Side-chain changes in a minibinder against a DUF2240 domain-containing protein

A protein surface that mixes greasy side chains with lysines and glutamates poses a double problem: a binder must cover the nonpolar atoms without stranding charges away from water. Here that surface belongs to a DUF2240 domain-containing protein from unclassified Thermoplasmata, and the binder is a helical protein of 90 residues. All structures and binding changes come from a computational model, and none is measured.

Target: MPSEAEIIIAFIFKRSGKVELSFSEMYLTLSMDLKWFTPDNAKKFINNALKQQLLFKKAEVLRPGFEINKINVPFGFNPAGKNLYKDEKKPTEISIFDEIVEKISRKNRIKKEDIYEKIKKIEQEKNINSDVATLLVFKEFGINLEKFYEKIEIK

Starting binder: SLKEIKARKAVAEFFAELMKKKNYSEKEIEKLINELLEKLKKLGYDKGAGLNLIDESYEEYKKSPGLSEKNAKIIKKILNKKFREYIEEV

In silico complex, binder last:
Amino acid sequence: MPSEAEIIIAFIFKRSGKVELSFSEMYLTLSMDLKWFTPDNAKKFINNALKQQLLFKKAEVLRPGFEINKINVPFGFNPAGKNLYKDEKKPTEISIFDEIVEKISRKNRIKKEDIYEKIKKIEQEKNINSDVATLLVFKEFGINLEKFYEKIEIK
Amino acid sequence: SLKEIKARKAVAEFFAELMKKKNYSEKEIEKLINELLEKLKKLGYDKGAGLNLIDESYEEYKKSPGLSEKNAKIIKKILNKKFREYIEEV
């Protein structure tokens, strides 16, 4: 299922009819034409999309990092307007962890907020970083950790 | 706190030891890491907290010209292995 960021990017390129957009064209479309973001949040969205390889910069223009034609943009699509990429933390890692937390929440009927609070409590109690604390909680709920060990390794 | 000062001193001594020569074996480095973890345990740092402290300090010491690239890579390899073991143990 495509992310909201993928849908937003597909919408912008489909709407423009262009295969490439400048950074300015994209953030002005997002903020001034569509009014989905403030100008600052639109710039943050584009920078996060570049970090996630949802966009690629070539010369001075941006291209989608995926096939936009495979994305169905719902008619009347309007993103939440929350700060989708408010922080500059590695968005791909945050998205994966949030998806796992959502899965745990649904399967165990536990509020996501309670899962995040549990992670914070373990981080404080064990004096470990949040990534390790997160993996401990994931293990507790039976999540396979093999693919996540690379995420706690920093080159 | 006095415990934190002693713990950071123990970690600094570990890295200072590893700067004495350019080549340590993986066995030697792991032995030194195990000894450091025991010192940290006596100061109130369990395995997870001790590993976290060493890993934080590693990020600063890997920038030092005194720590060889080979030794730095082995240290990180062992730390990552021990983080995985810690997660499995808890």

Initially, the binder's fourth helix lies against target Val132, Leu135, Leu136 and Tyr149, while its third helix meets target Asn127 and Ile128. Each mutant alters the best design so far and is compared with it.

With Asn52Leu/Ile87Leu/Val90Leu, the binder is predicted to bind worse. Originally, Asn52 rests on target Ile128, Val90 on target Leu136, and Ile87 on all four target residues beneath the fourth helix. The mutant cannot be placed reliably, so its contacts are unknown. Leucine is as nonpolar as isoleucine but branches farther from the backbone, which might spoil a close fit.

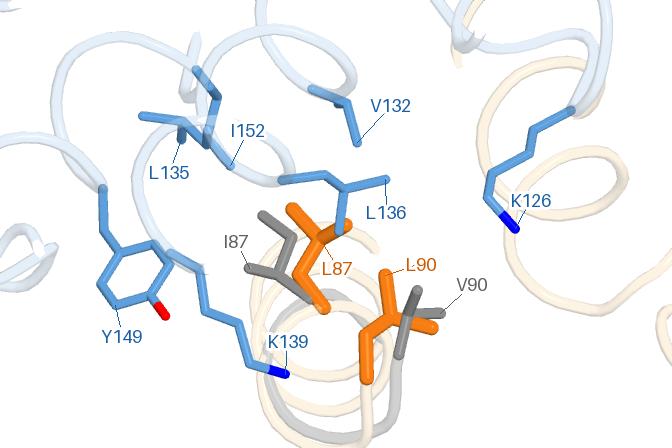
Ile87Leu and Val90Leu overlaid on the earlier pose near target Val132, Leu136 and Tyr149, with old side chains gray, new ones orange and target residues blue. Each close-up shows one of several predicted models, with close polar atoms joined by dashes; the text follows the consensus of the predictions, so the two can differ.

Against Ala49Asn/Asn52Gln/Ile87Leu, the starting design is expected to remain the better binder. Ala49, which sits against target Asn127, and Asn52 both grow, and no dependable pose emerges. Ile87Leu recurs, but its companions could equally be responsible.

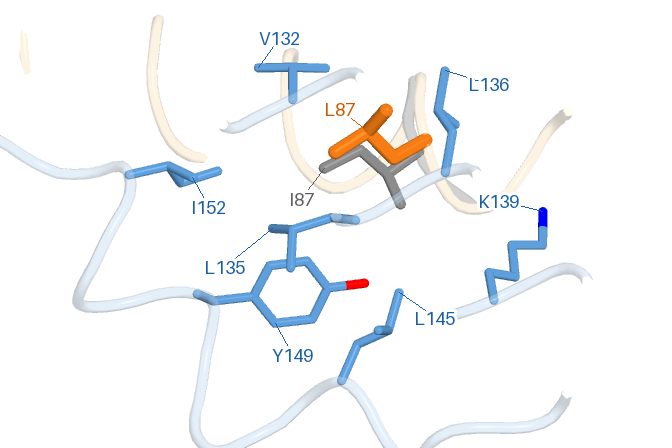
Ile87Leu overlaid on the earlier pose near target Val132, Leu135, Leu136 and Tyr149.

Should Tyr45Phe/Ala49Leu/Glu88Asp be adopted, the target is predicted to be held more weakly. Loop residue Tyr45, which grazes target Asn127, loses its hydroxyl, and position 49 gains bulk. Glu88 makes a hydrogen bond involving backbone with target Lys139, which aspartate could in principle keep. The docking is too uncertain to show what is lost.

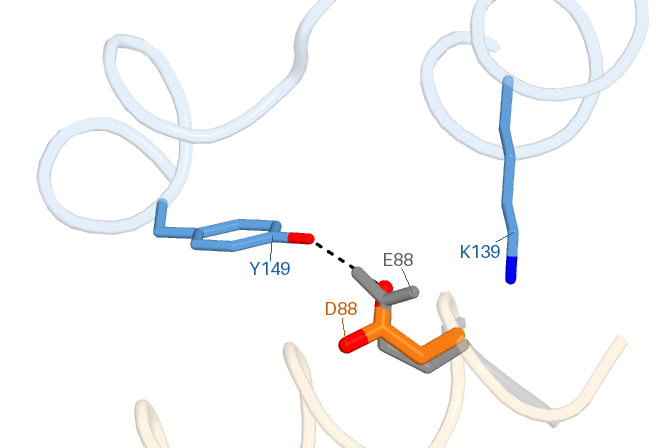
Glu88Asp with target Lys139 and Tyr149.

The modelled effect of Gly48Gln/Ala49His/Glu88Val on binding is detrimental. Gly48 and Ala49 are small residues facing target Asn127, and larger ones may crowd it. Valine also removes the charge at position 88 and suits a helix less well. Neither idea can be checked without a credible pose.

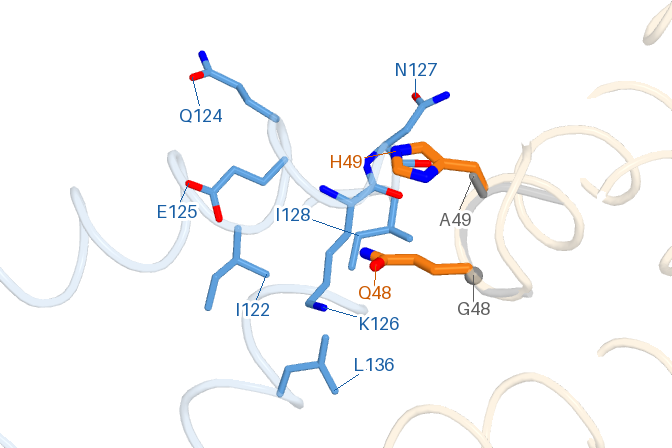
Gly48Gln and Ala49His overlaid on the earlier pose near target Lys126, Asn127 and Ile128.

If Gly48Tyr/Asn52Arg/Glu59Arg is made, the binder is expected to bind worse. Glu59 has no lasting contact to lose, but the other mutations put large groups beside target Ile128. Crowding or added positive charge could explain the result, although the mutant's placement is unresolved.

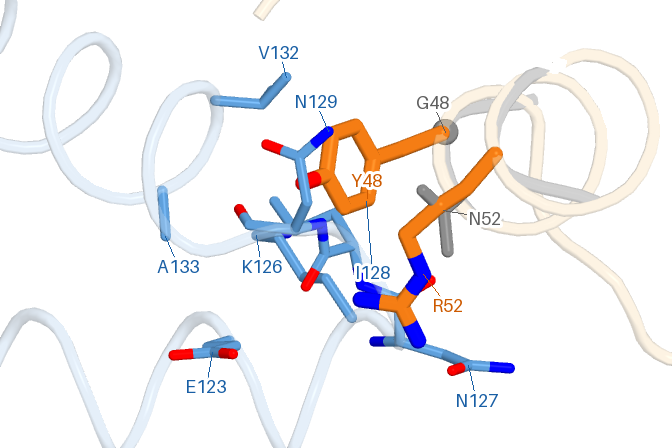
Asn52Arg and Gly48Tyr overlaid on the earlier pose near target Asn127, Ile128 and Asn129.

For Glu59Met/Tyr86Phe/Glu88Asp, the computed change in binding is a decrease. Tyr86 lies on target Val132, and phenylalanine keeps the ring for such a contact. Yet this mutant, which also drops one acid and shortens another, has no reliable pose, leaving the cause open.

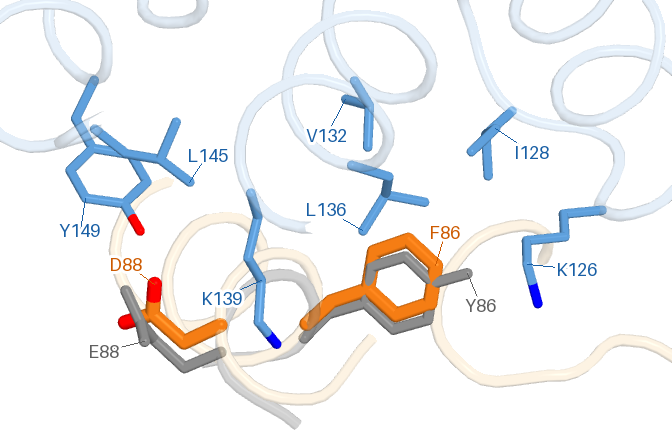
Tyr86Phe and Glu88Asp overlaid on the earlier pose near target Val132, Lys139 and Tyr149.

Carrying Ala49Ser/Asn80Glu/Glu88Gln, the binder plausibly binds worse, according to the model. Asn80, in the fourth helix, touches target Glu153, so a glutamate there might be repelled. The other two mutations are mild, but an uncertain pose prevents apportioning the loss.

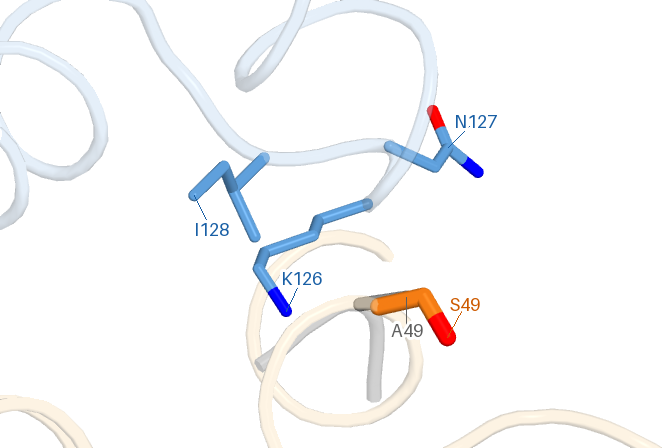
Ala49Ser with target Lys126, Asn127 and Ile128.

Tyr58Leu/Lys76Gln/Phe83Thr is predicted to outperform the starting design. In the fourth helix, Lys76 only grazes target Ile154, whereas Gln76 rests against target Lys155, perhaps because a neutral amide approaches lysine more easily. Thr83 retains little of the contact Phe83 makes with target Val132, and position 58 has no persistent contact either way. Binder Asn52 additionally reaches target Asn129. These modest changes explain the gain only partly, and all three mutations are carried forward.

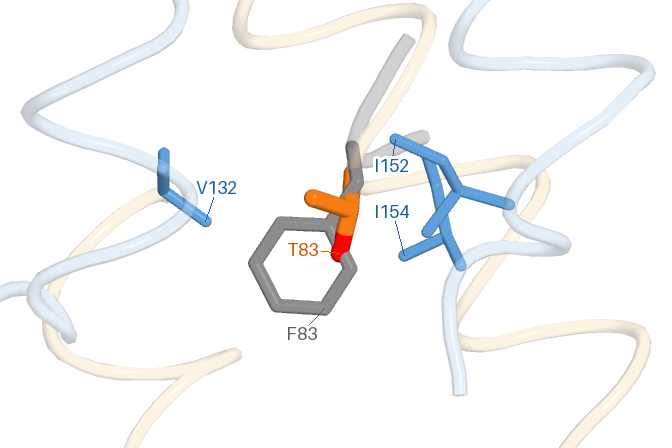
Phe83Thr with target Val132, Ile152 and Ile154.

With Gln76Lys/Ile87Leu/Glu88Lys, the modelled grip on the target is weaker. Glu88 lies near target Glu146, so reversing its charge could relieve repulsion, but it also brings a positive group toward target Lys139. The mutant further restores Lys76 and reshapes position 87, and it yields no trustworthy pose.

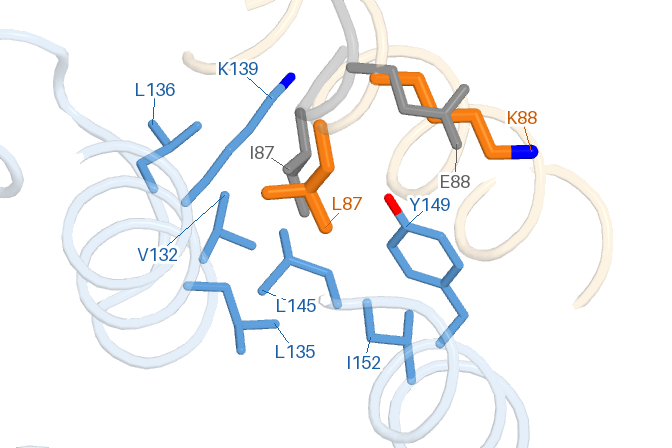
Ile87Leu and Glu88Lys with target Leu136, Lys139 and Tyr149.

The predicted effect of Ala49Val/Gln76Leu/Val90Thr is unfavorable. Leucine removes the amide beside target Lys155, threonine offers a hydroxyl to the greasy target Leu136, and valine adds branching beside target Asn127. Each is a possible cost, unconfirmed because the docking is ambiguous.

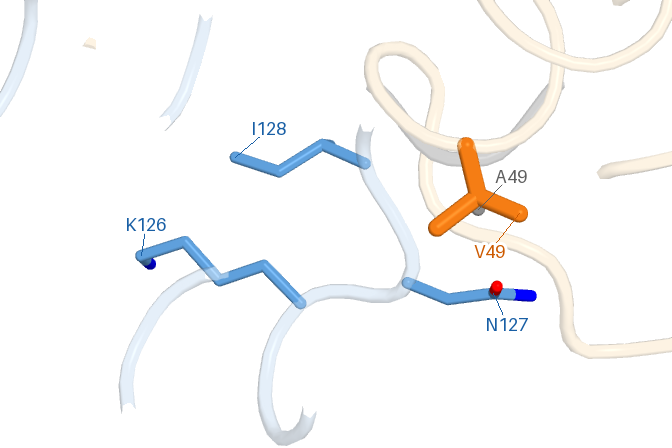
Ala49Val overlaid on the earlier pose near target Lys126, Asn127 and Ile128.

If Asp55Leu/Tyr86Phe/Glu88Met is made, the binder is expected to bind far worse. Asp55 brushes target Lys155 and Glu88 adjoins target Lys139, so two acids near lysines disappear along with the Tyr86 hydroxyl. Lost charge complementarity may contribute, though no firm pose supports this.

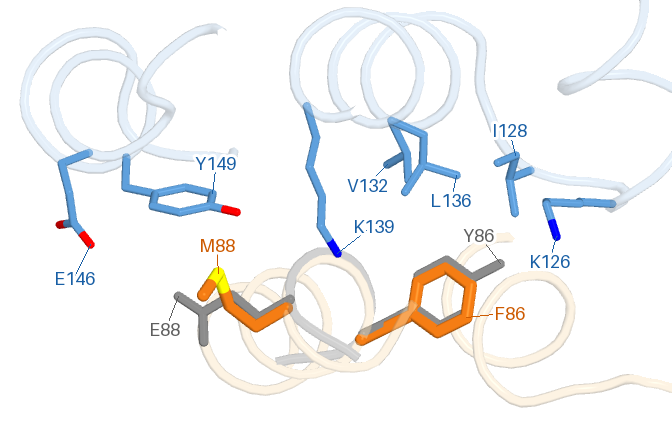
Glu88Met and Tyr86Phe overlaid on the earlier pose near target Val132, Lys139 and Glu146.

For Ile5Glu/Arg8Ser/Glu56Ile, the computed change in binding is a large increase. None of the old residues has a stable target contact, but the pose shifts and all three new ones engage. In the first helix, Glu5 forms a salt bridge with target Lys18, despite nearby target Glu25, while Ser8 hydrogen-bonds to target Ser22 and lies against that glutamate. In the third helix, Ile56 packs against target Phe23 and Tyr27, aromatic rings better suited to a hydrocarbon than a carboxylate.

Binder Glu4 also arrives at target Leu28 and the like-charged Asp33, while binder Ala49 and Asn52 give up their packing on target Asn127 and Asn129, respectively. The gain probably reflects the newly covered surface, with no mutation separable from the others. All three are carried forward.

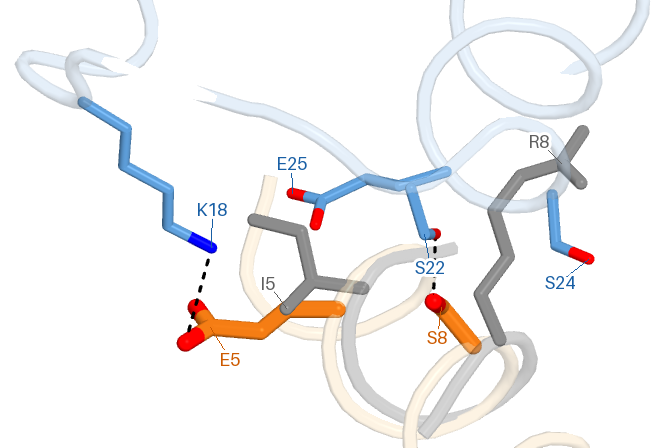
Arg8Ser and Ile5Glu, with the old binder overlaid on the new pose, near target Lys18, Ser22 and Glu25.

With Ala49Pro/Asn52His/Leu53Phe, the binder is predicted to bind far worse. In the shifted pose, Asn52 hydrogen-bonds to target Tyr27 and the backbone of target Asn127. His52 makes neither bond, merely touching target Pro39, Ile128 and Asn129. Pro49 lies closer against target Met32 and Asn127, and Phe53 adds target Ser24 to the Tyr27 and Leu28 contacts of leucine. However, binder Ser57 loses its hydrogen bond to target Ser24, and binder Arg84 its salt bridge to target Glu153. Extra packing apparently cannot repay the lost polar pairs, and proline may strain the helix.

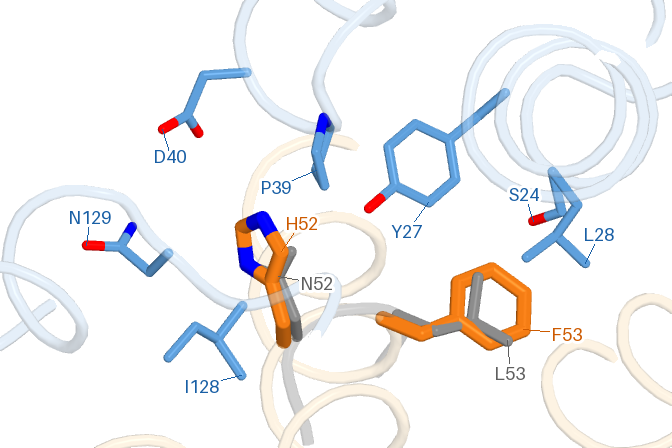
Asn52His and Leu53Phe with target Ser24, Tyr27, Leu28 and Ile128.

Asp46Gly/Leu53Val/Tyr86Trp is expected to roughly match the best design so far. Gly46 gives up a faint loop contact with target Lys126, and Val53 still covers target Tyr27 and Leu28. Trp86 extends beyond target Ile128 and Val132 to Lys126 and Leu136. Binder Ser1 gains a backbone hydrogen bond with target Asp33 and binder Ala49 regains target Asn127, but Ser8 loses its hydrogen bond and binder Glu60 nears target Glu60. Gains and losses may cancel, and the mutations are not kept.

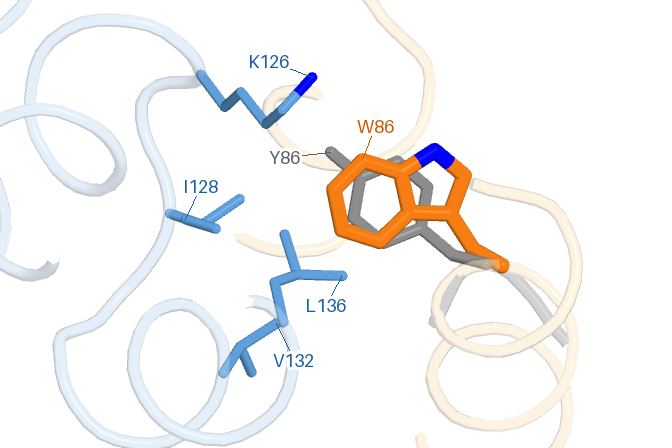
Tyr86Trp with target Lys126, Ile128, Val132 and Leu136.

Should Ser8His/Tyr61Gly/Asn80Trp be adopted, the target is predicted to be held far more weakly. His8 loses the contacts of serine with target Ser22 and Glu25, and Gly61, a poor helix former, abandons target Glu60. Trp80 adds target Ile152 to its contact with Glu153, while binder Glu59 loses a salt bridge to target Lys43. Arginine and histidine both fail to engage at position 8, suggesting that a small side chain fits best.

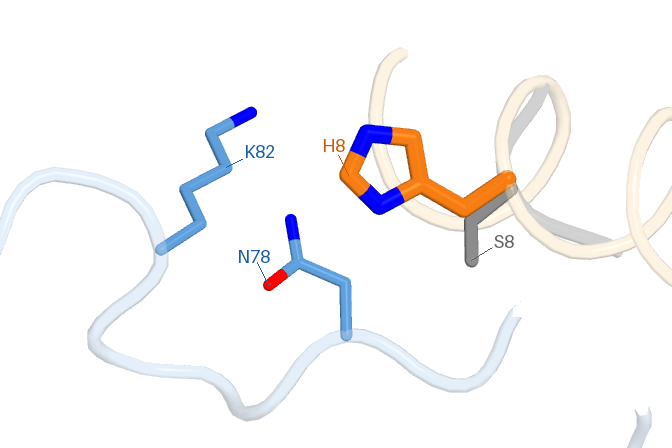
Ser8His, with the old binder overlaid on the new pose, near target Asn78 and Lys82.

The best design overall is Ile5Glu/Arg8Ser/Glu56Ile/Tyr58Leu/Lys76Gln/Phe83Thr. It has a confidently modelled interface and is predicted to bind far better than the start.

Final binder: SLKEEKASKAVAEFFAELMKKKNYSEKEIEKLINELLEKLKKLGYDKGAGLNLIDISLEEYKKSPGLSEKNAKIIQKILNKKTREYIEEV

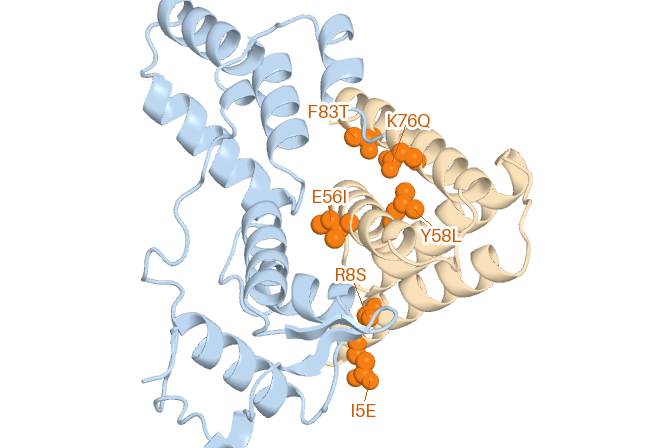
The final complex, with the target pale blue, the binder pale orange and side chains differing from the start as orange spheres.

The predictions favor a binder that covers two nonpolar patches. Aliphatic side chains at binder positions 53 and 56 suit target Phe23, Tyr27 and Leu28. Binder Ile87 and Val90, with tyrosine or possibly tryptophan at 86, suit the patch around target Val132 and Leu136. Around these, the model favors complementary polar groups: an acid at binder position 5 for target Lys18, a small hydroxyl at 8 for target Ser22, and asparagine at 52 for target Tyr27 and the Asn127 backbone. Binder Glu59, Glu60 and Arg84 pair with target Lys43, Lys57 and Glu146/Glu153, respectively, and binder Glu88 hydrogen-bonds with target Lys139 and Tyr149.

The predictions discourage trading these polar pairs for bulk, enlarging binder Ala49, or replacing binder Asn52, Ile87 or Glu88. Because every mutant carries three mutations, these preferences describe combinations and remain inferences for any single position.